The target was a DUF2262 domain-containing protein.

Target sequence: MLEIKDFIRNDEETDDRYICFNVNKCVKIFNKSIEDIEELRINIKNETLLENIISLINSYLKWLNQCEAVLKTYYEGELGEKVYDEWFNDIEVYSTDITFNSSQDYGATIYCGDQVIRDHILEVDFNQMNFEAIRLNG

Starting nanobody, numbered sequentially along the chain: EVQLVESGGGVVQPGRSLRLSCAASGFRFYIYSMHWVRQAPGKGLEWIGNIAFGGGTNYNPSLKSLVTISRDDSTNTLYLQMNSLRAEDTAIYYCARSPIGRPILNYWGKGTLVTVSS

This is the structural model for those sequences.
Amino acid sequence: MLEIKDFIRNDEETDDRYICFNVNKCVKIFNKSIEDIEELRINIKNETLLENIISLINSYLKWLNQCEAVLKTYYEGELGEKVYDEWFNDIEVYSTDITFNSSQDYGATIYCGDQVIRDHILEVDFNQMNFEAIRLNG
Amino acid sequence: EVQLVESGGGVVQPGRSLRLSCAASGFRFYIYSMHWVRQAPGKGLEWIGNIAFGGGTNYNPSLKSLVTISRDDSTNTLYLQMNSLRAEDTAIYYCARSPIGRPILNYWGKGTLVTVSS
Repeated sequence: MLEIKDFIRNDEETDDRYICFNVNKCVKIFNKSIEDIEELRINIKNETLLENIISLINSYLKWLNQCEAVLKTYYEGELGEKVYDEWFNDIEVYSTDITFNSSQDYGATIYCGDQVIRDHILEVDFNQMNFEAIRLNG
Repeated sequence: EVQLVESGGGVVQPGRSLRLSCAASGFRFYIYSMHWVRQAPGKGLEWIGNIAFGGGTNYNPSLKSLVTISRDDSTNTLYLQMNSLRAEDTAIYYCARSPIGRPILNYWGKGTLVTVSS
């Protein structure tokens, strides 16, 4: 569970619609720790107070660690690649970008790699707690 | 600690070629898009191009025919090949890295000076 004190403002971001935070606590995405603190970004719209949305943030982080079955189903359906039993455990998470416009309008992009499509970064998009797309970058 | 160290600058005659290197350490080099940027005396920053994970490149259209960016992930090294150098190519050349998924360059080397002069 993240607390307000765990959020560190990232002043290097220049989009003035949002306040960007990094997190000074171990956070997992797809059940993998993010190695670089700058590679977990939580963007909150300027008029939104962190204290008013932190419960949603914690719920969303929990969901992103529990979405294996959804991700597997969509990966196989969208990309036409069949995966093996340990595929999710072999995913390497490079970066995560989460944006909250409101409690009703939020989503995430997960930048990751797997052992099936090894020459690309997979960009996995979620709209709230729903899978939206996988894009290949590389 | 992220470190980027450029080398290979110096004085070179017009029409010659020059290859710059950028040695990277302190991060997983292979997953990052790496960039070259230059700043001529008294001018603003000019983006030269980048090379992405997997080797795809993008170039400033005004420089595309004159430069080539490459990388060697086994040695954590970024390269800039410059051909047919002219006096206006005199600049400090920087390598830079962005966070994954963001178009901001937040880690920079100290730069290496290239002077194109007779």

All structures and outcomes were computed rather than measured, with each effect judged by how a model rated the predicted interface.

## Mutant 1: R28K + R97I + N106T + Y107F

In the starting binder, R28 in CDR1 formed a salt bridge with target E92, and R97 in CDR3 with target E38. Binder N106 hydrogen-bonded to target E12 and E38, while binder Y107 grazed E38. The mutant ranked far worse, and the model could not place it confidently. Lost polar contacts around target E38 were a plausible cause, although no swap was isolated.

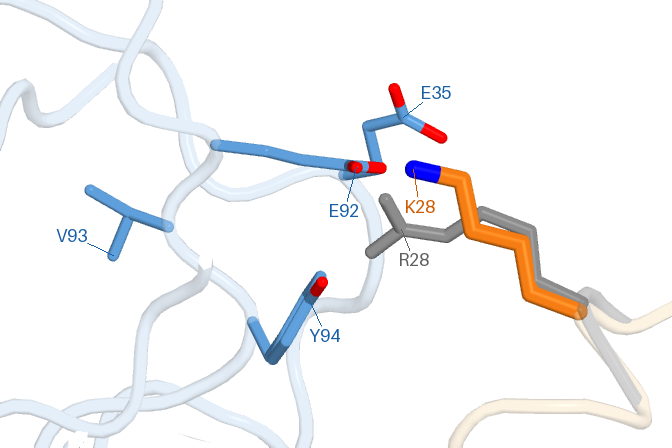
R28K laid onto the earlier pose near target E92 and Y94, with the old side chain gray, the new one orange and target residues blue. Throughout, dashed lines are the polar contacts of just the one model drawn; the text follows the consensus of the predictions, so the two can differ.

## Mutant 2: I31M + F53K + P99R + R102Y

Binder I31 rested against target Y94, and F53 against target D119, H120 and I121. P99 brushed target E38, E39 and R41, while R102 formed salt bridges with target E13 and D97. Predicted binding was weaker, with no reliable arrangement of the complex. Giving up the charge pairing of R102 may have contributed.

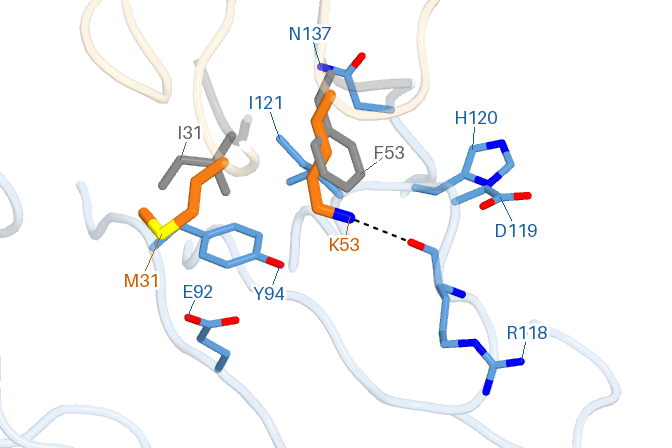
F53K and I31M near target Y94, D119, H120 and I121.

## Mutant 3: Y32F + I100L + G101P

Binder Y32 hydrogen-bonded to target E39. I100 made backbone hydrogen bonds to target E39 and R41 and nestled among E39, Y94, S95 and Y111, while binder G101 skimmed target R41 and Y111. The calculation strongly disfavored the mutant and left its position uncertain. Phenylalanine lacks the hydrogen-bonding hydroxyl, leucine branches differently from isoleucine, and proline restricts the backbone, so any of the swaps could have hurt.

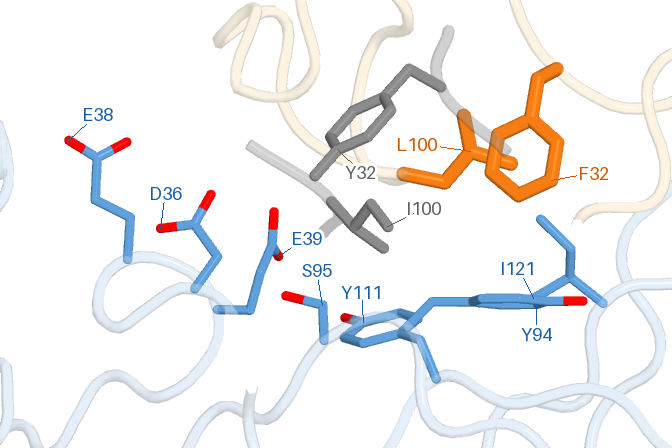
I100L and Y32F near target E39, Y94, S95 and Y111.

## Mutant 4: I100Y

This swap altered only binder I100, whose side chain lay against target E39, Y94, S95 and Y111. The result was expected to be a much weaker binder. No dependable complex emerged, but the aromatic ring was probably too bulky for the space that isoleucine filled.

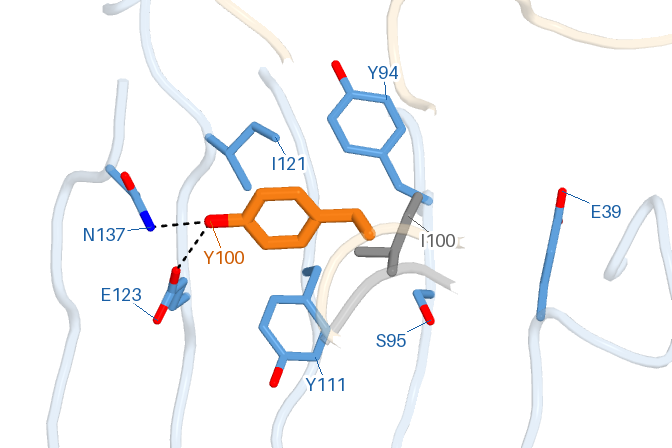
I100Y among target E39, Y94, S95 and Y111.

## Mutant 5: G101S

Serine replaced binder G101, which had only glancing contact with target R41 and Y111. The mutant ranked worse and could not be positioned with confidence. The old contacts offered little explanation. Glycine permits backbone angles that other residues resist, and the loop may have needed that freedom.

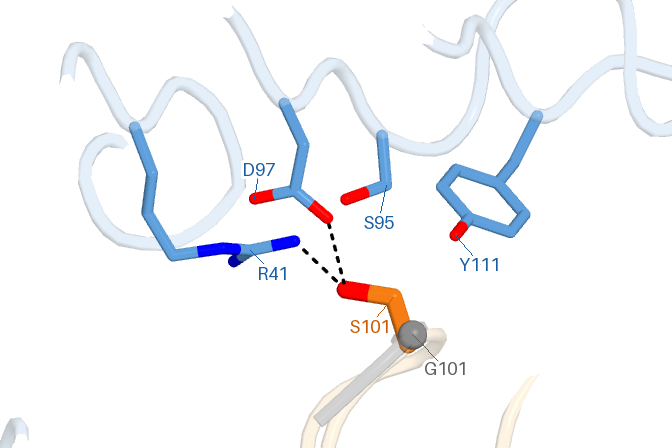
G101S near target R41, S95, D97 and Y111.

## Mutant 6: F53L

In CDR2, leucine replaced binder F53, whose ring lay against target D119, H120 and I121. Predicted binding was stronger, and this mutant became the running best. L53 kept contact with target D119 and H120 but exchanged I121 for Y94. The smaller hydrophobic side chain apparently fitted better between that target loop and the strand bearing Y94.

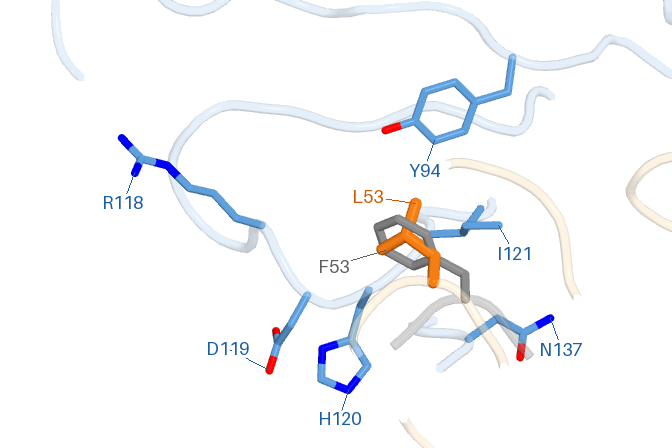
F53L beside target Y94, D119, H120 and I121.

## Mutant 7: L53I + I100L + R102D

Binder L53 and I100 both leaned on target Y94, and binder R102 paired with target E13 and D97. Changing them together ranked far worse than the running best, with no trustworthy binding geometry. The charge reversal was a likely contributor, since aspartate would face the acidic groups that arginine had attracted. Altered branching at the other positions may have added to the cost.

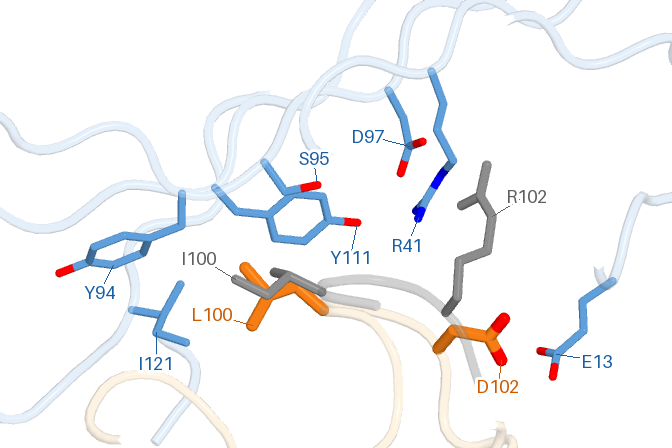
I100L and R102D near target E13, Y94, D97 and Y111.

## Mutant 8: I31L + I100Y + G101D + I104N

Binder I31 and I100 packed against target Y94. G101 lightly touched target R41 and Y111, as I104 did target E12, E13 and T14. Predicted binding was much weaker, and the model settled on no convincing placement. I100Y had been damaging alone and could have accounted for this result, so little could be inferred about its companions.

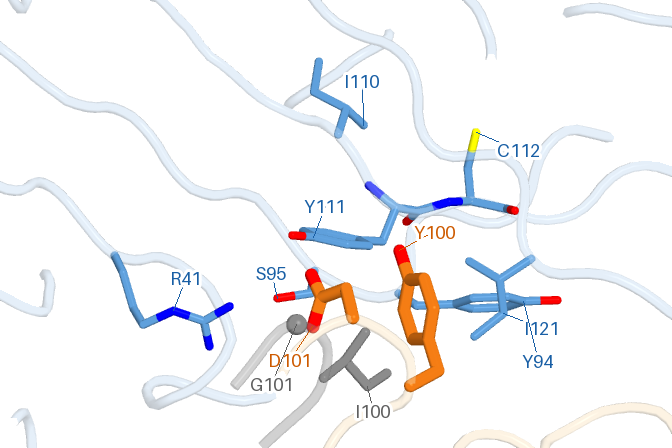
I100Y and G101D laid onto the earlier pose near target R41, Y94 and Y111.

## Mutant 9: R97F + P99R + Y107H

In the running best, R97 formed a salt bridge with target E38, Y107 hydrogen-bonded to the same glutamate, and P99 grazed target E39 and R41. The calculation favored the mutant, making it the running best. Binder R99 formed salt bridges with target D36, E38 and E39, whereas F97 had no steady partner and H107 only brushed E38. Placing arginine against this acidic loop probably outweighed the lost contacts, though the swaps were not tested separately.

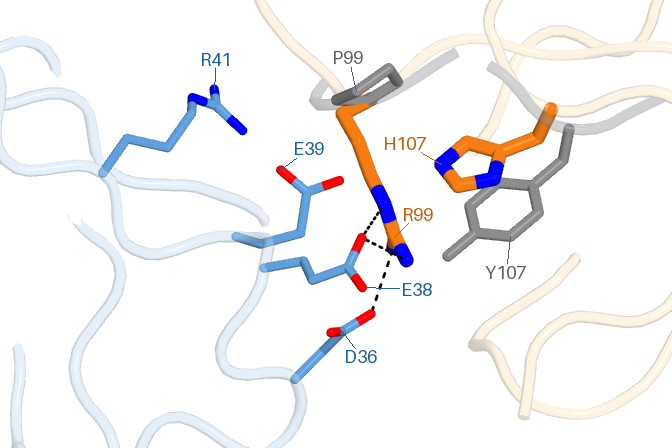
P99R and Y107H near target D36, E38 and E39.

## Mutant 10: F97R

Binder F97, which had no lasting contact with the target, reverted to arginine. The mutant was expected to be a weaker binder. R97 gained salt bridges with target D36 and E38, but binder R99 lost its bridge to D36 and its packing against E38. The nearby arginines seemed to compete for the same acidic patch.

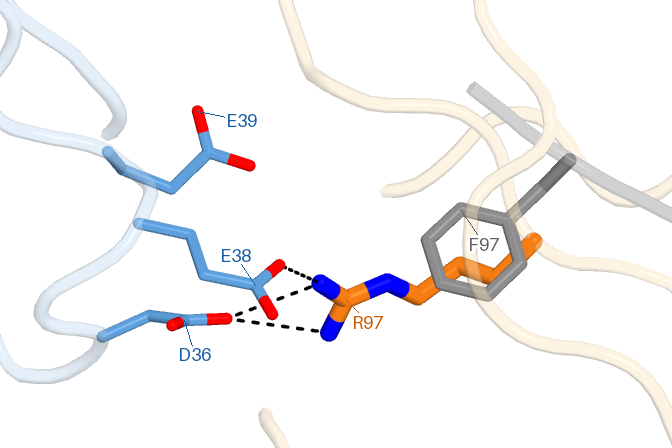
F97R beside target D36, E38 and E39.

## Mutant 11: I31E + Y32H + L53M + R99H

Binder I31 and L53 contacted target Y94, Y32 hydrogen-bonded to target E39, and R99 paired with target D36, E38 and E39. This combination was heavily disfavored, and its bound orientation remained unresolved. Histidine is shorter than arginine and mostly neutral, so it probably could not maintain those salt bridges. Binder E31 also brought negative charge toward an already acidic surface.

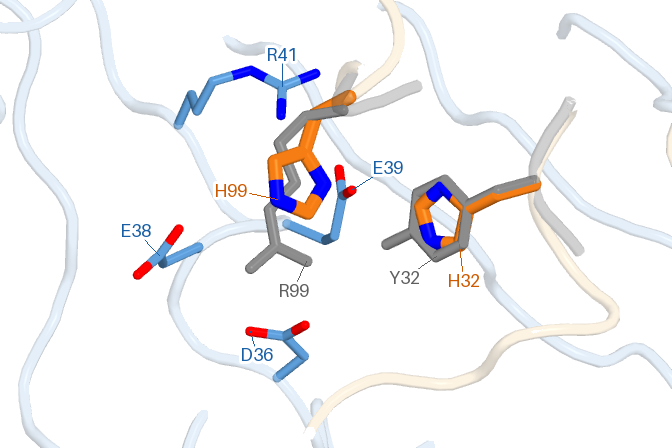
R99H and Y32H laid onto the earlier pose near target D36, E38 and E39.

## Mutant 12: Y30R + F97R + S98Q + R99L

Binder Y30 hydrogen-bonded to target E92, binder F97 and S98 had no steady partners, and R99 bridged to target D36, E38 and E39. The mutant ranked better and was carried forward as the running best.

R30 formed a salt bridge with target E92, and R97 with target D36 and E38. L99 packed against target E38 and R41, binder N106 and H107 gained contacts with E38, and Q98 remained unengaged. Since F97R had been disfavored beside R99, the acidic loop may have preferred a single arginine with a hydrophobic neighbor. The contributions of Y30R and S98Q could not be separated out.

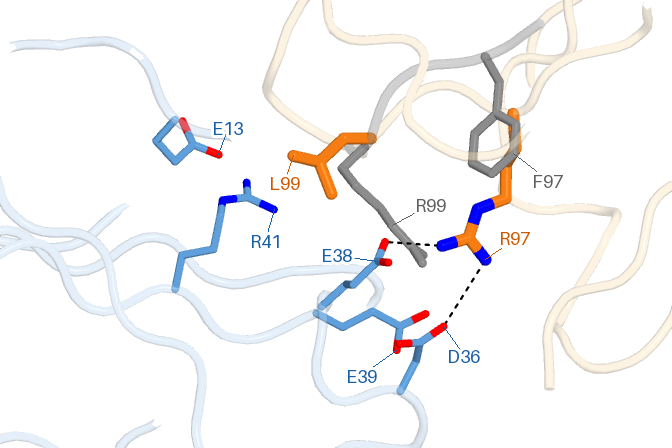
R99L and F97R near target D36, E38, E39 and R41.

## Mutant 13: G54D

Aspartate replaced binder G54, a CDR2 residue that scarcely met target D119. Predicted binding weakened. D54 packed against target G138 and formed a hydrogen bond between their backbones, but binder R30 lost its salt bridge with target E92, I100 its packing against target Y94, and N106 its hydrogen bond to target E12. The local gain may have shifted the binder away from more valuable contacts.

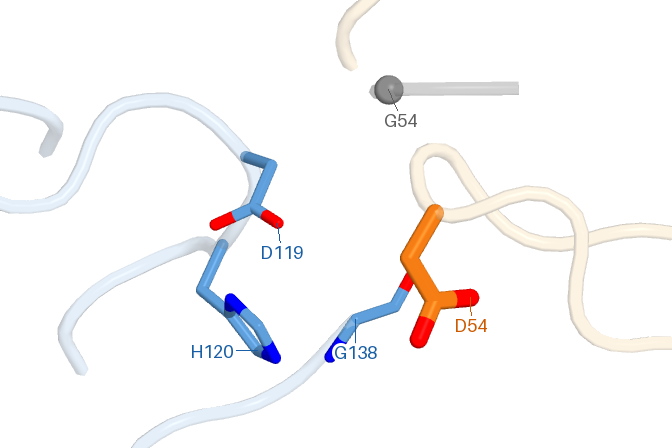
G54D near target D119, H120 and G138.

## Mutant 14: I31L + Y32R + L53E + I100Y

Binder I31, L53 and I100 all touched target Y94, while Y32 hydrogen-bonded to target E39. The mutant ranked far worse. R32 formed a salt bridge with target E39, and L31, E53 and Y100 each reached target I121. However, binder R30 and R97 lost their bridges to target E92 and E38, respectively. As with the other I100Y mutants, the larger ring may have disturbed the overall fit.

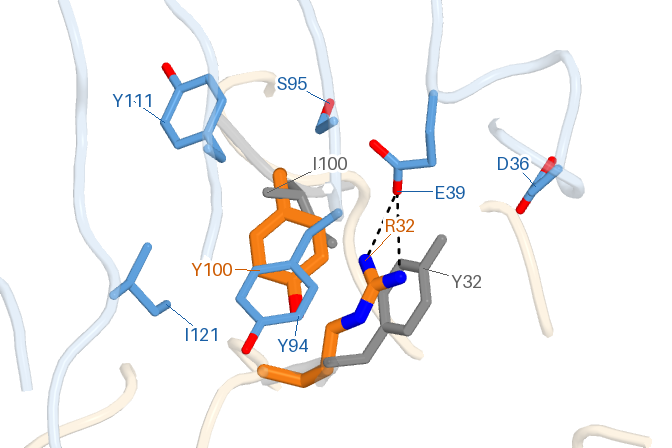
I100Y and Y32R near target E39, Y94, Y111 and I121.

## Mutant 15: Y32M

Methionine took the place of binder Y32, the hydrogen-bond partner of target E39. The calculation disfavored the swap. M32 made only faint contact with E39, and binder N106 lost its hydrogen bond to target E12. The methionine side chain cannot donate a hydrogen bond to a carboxylate, which probably explained some of the decline.

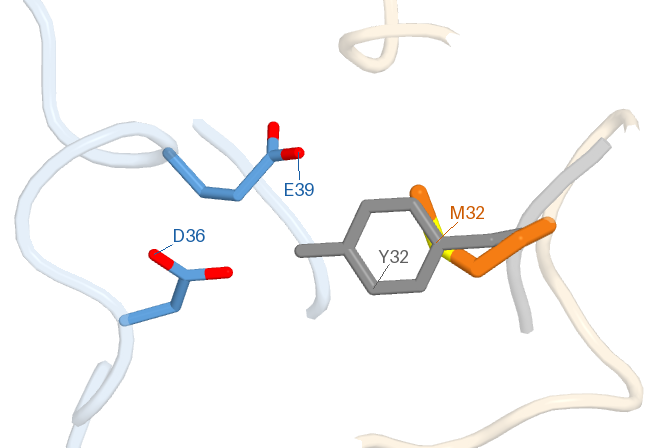
Y32M beside target D36 and E39.

## Mutant 16: L99I

Binder L99, which lay against target E38 and R41, was exchanged for its isomer isoleucine. Predicted binding was essentially unchanged, and the running best kept leucine. I99 only skimmed target E12 and R41, suggesting that close packing at this position mattered little.

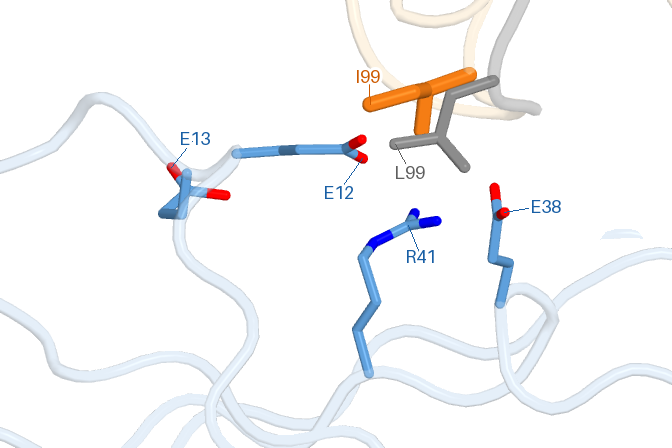
L99I near target E12, E38 and R41.

## Mutant 17: R28W + L53Y + R102Q + H107K

Binder R28 paired with target E92, and R102 with target E13 and D97. L53 contacted target Y94, D119 and H120, and H107 hydrogen-bonded to target E38. A much weaker binder was expected from these swaps. Each new residue found a partner: W28 packed against target E92 and Y94, Y53 hydrogen-bonded to the backbone of target R118, Q102 to target D97, and K107 paired with target E38. These contacts apparently could not offset the salt bridges lost at binder positions 28, 30, 97 and 102.

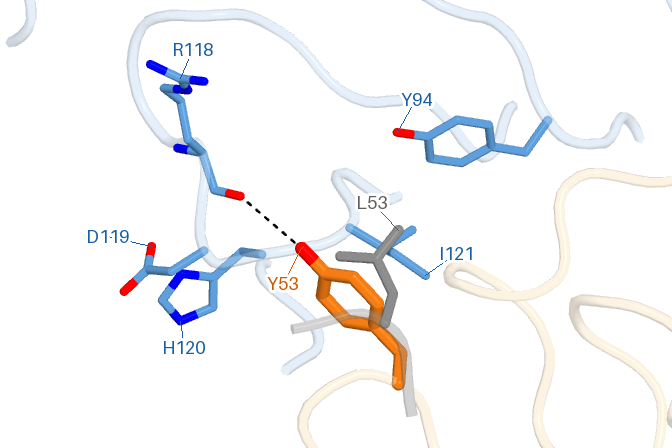
L53Y near target R118, D119, H120 and I121.

## Mutant 18: R30Y + L53K + H107Y

Binder R30 formed a salt bridge with target E92, L53 sat against target Y94, D119 and H120, and H107 hydrogen-bonded to target E38. The mutant ranked worse. Y30 hydrogen-bonded to target E92, K53 touched target Y94 and bonded to the R118 backbone, and Y107 merely packed against target E38. Binder R97 also lost its bridge to E38, so reduced charge pairing was a possible cause.

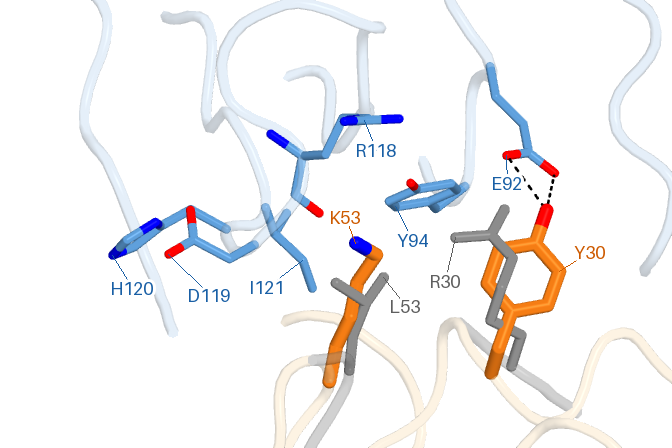
L53K and R30Y near target E92, Y94 and R118.

## What the target wants from a binder

Mutant 12 was the best overall, differing from the start by Y30R + F53L + S98Q + P99L + Y107H. It ranked far better than the starting design, and its predicted interface was moderately confident.

Final sequence: EVQLVESGGGVVQPGRSLRLSCAASGFRFRIYSMHWVRQAPGKGLEWIGNIALGGGTNYNPSLKSLVTISRDDSTNTLYLQMNSLRAEDTAIYYCARQLIGRPILNHWGKGTLVTVSS

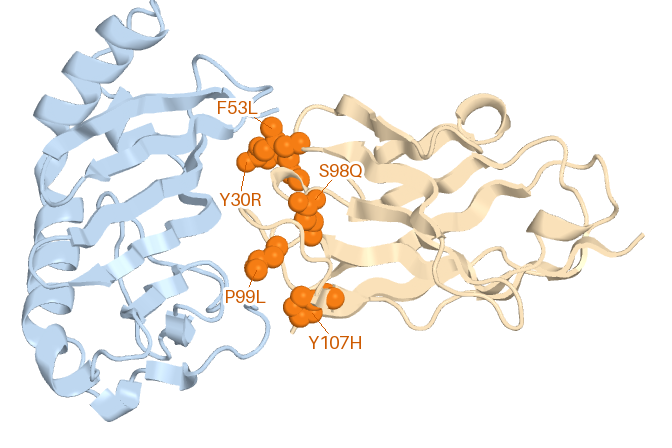
The whole final complex, with the target pale blue, the binder pale orange and side chains that differ from the start as orange spheres.

The predictions favored compact hydrophobic side chains around target Y94, supplied by binder I31, L53 and I100. Around this core, they favored arginines facing acidic groups: binder R28 and R30 at target E92, R97 at target D36 and E38, and R102 at target E13 and D97. Hydrogen-bond donors completed the interface, with binder Y32 at target E39, N106 at target E12 and E38, and H107 at target E38. Single swaps supported the choices at binder positions 32, 53, 54, 100 and 101, whereas most others rested on combined changes.

The calculation disfavored tyrosine at binder position 100, methionine at 32, the tested replacements of G54 and G101, and arginines at both 97 and 99. With R97 present, either leucine or isoleucine served at 99. A new contact was no guarantee of stronger predicted binding, particularly when established salt bridges were lost elsewhere.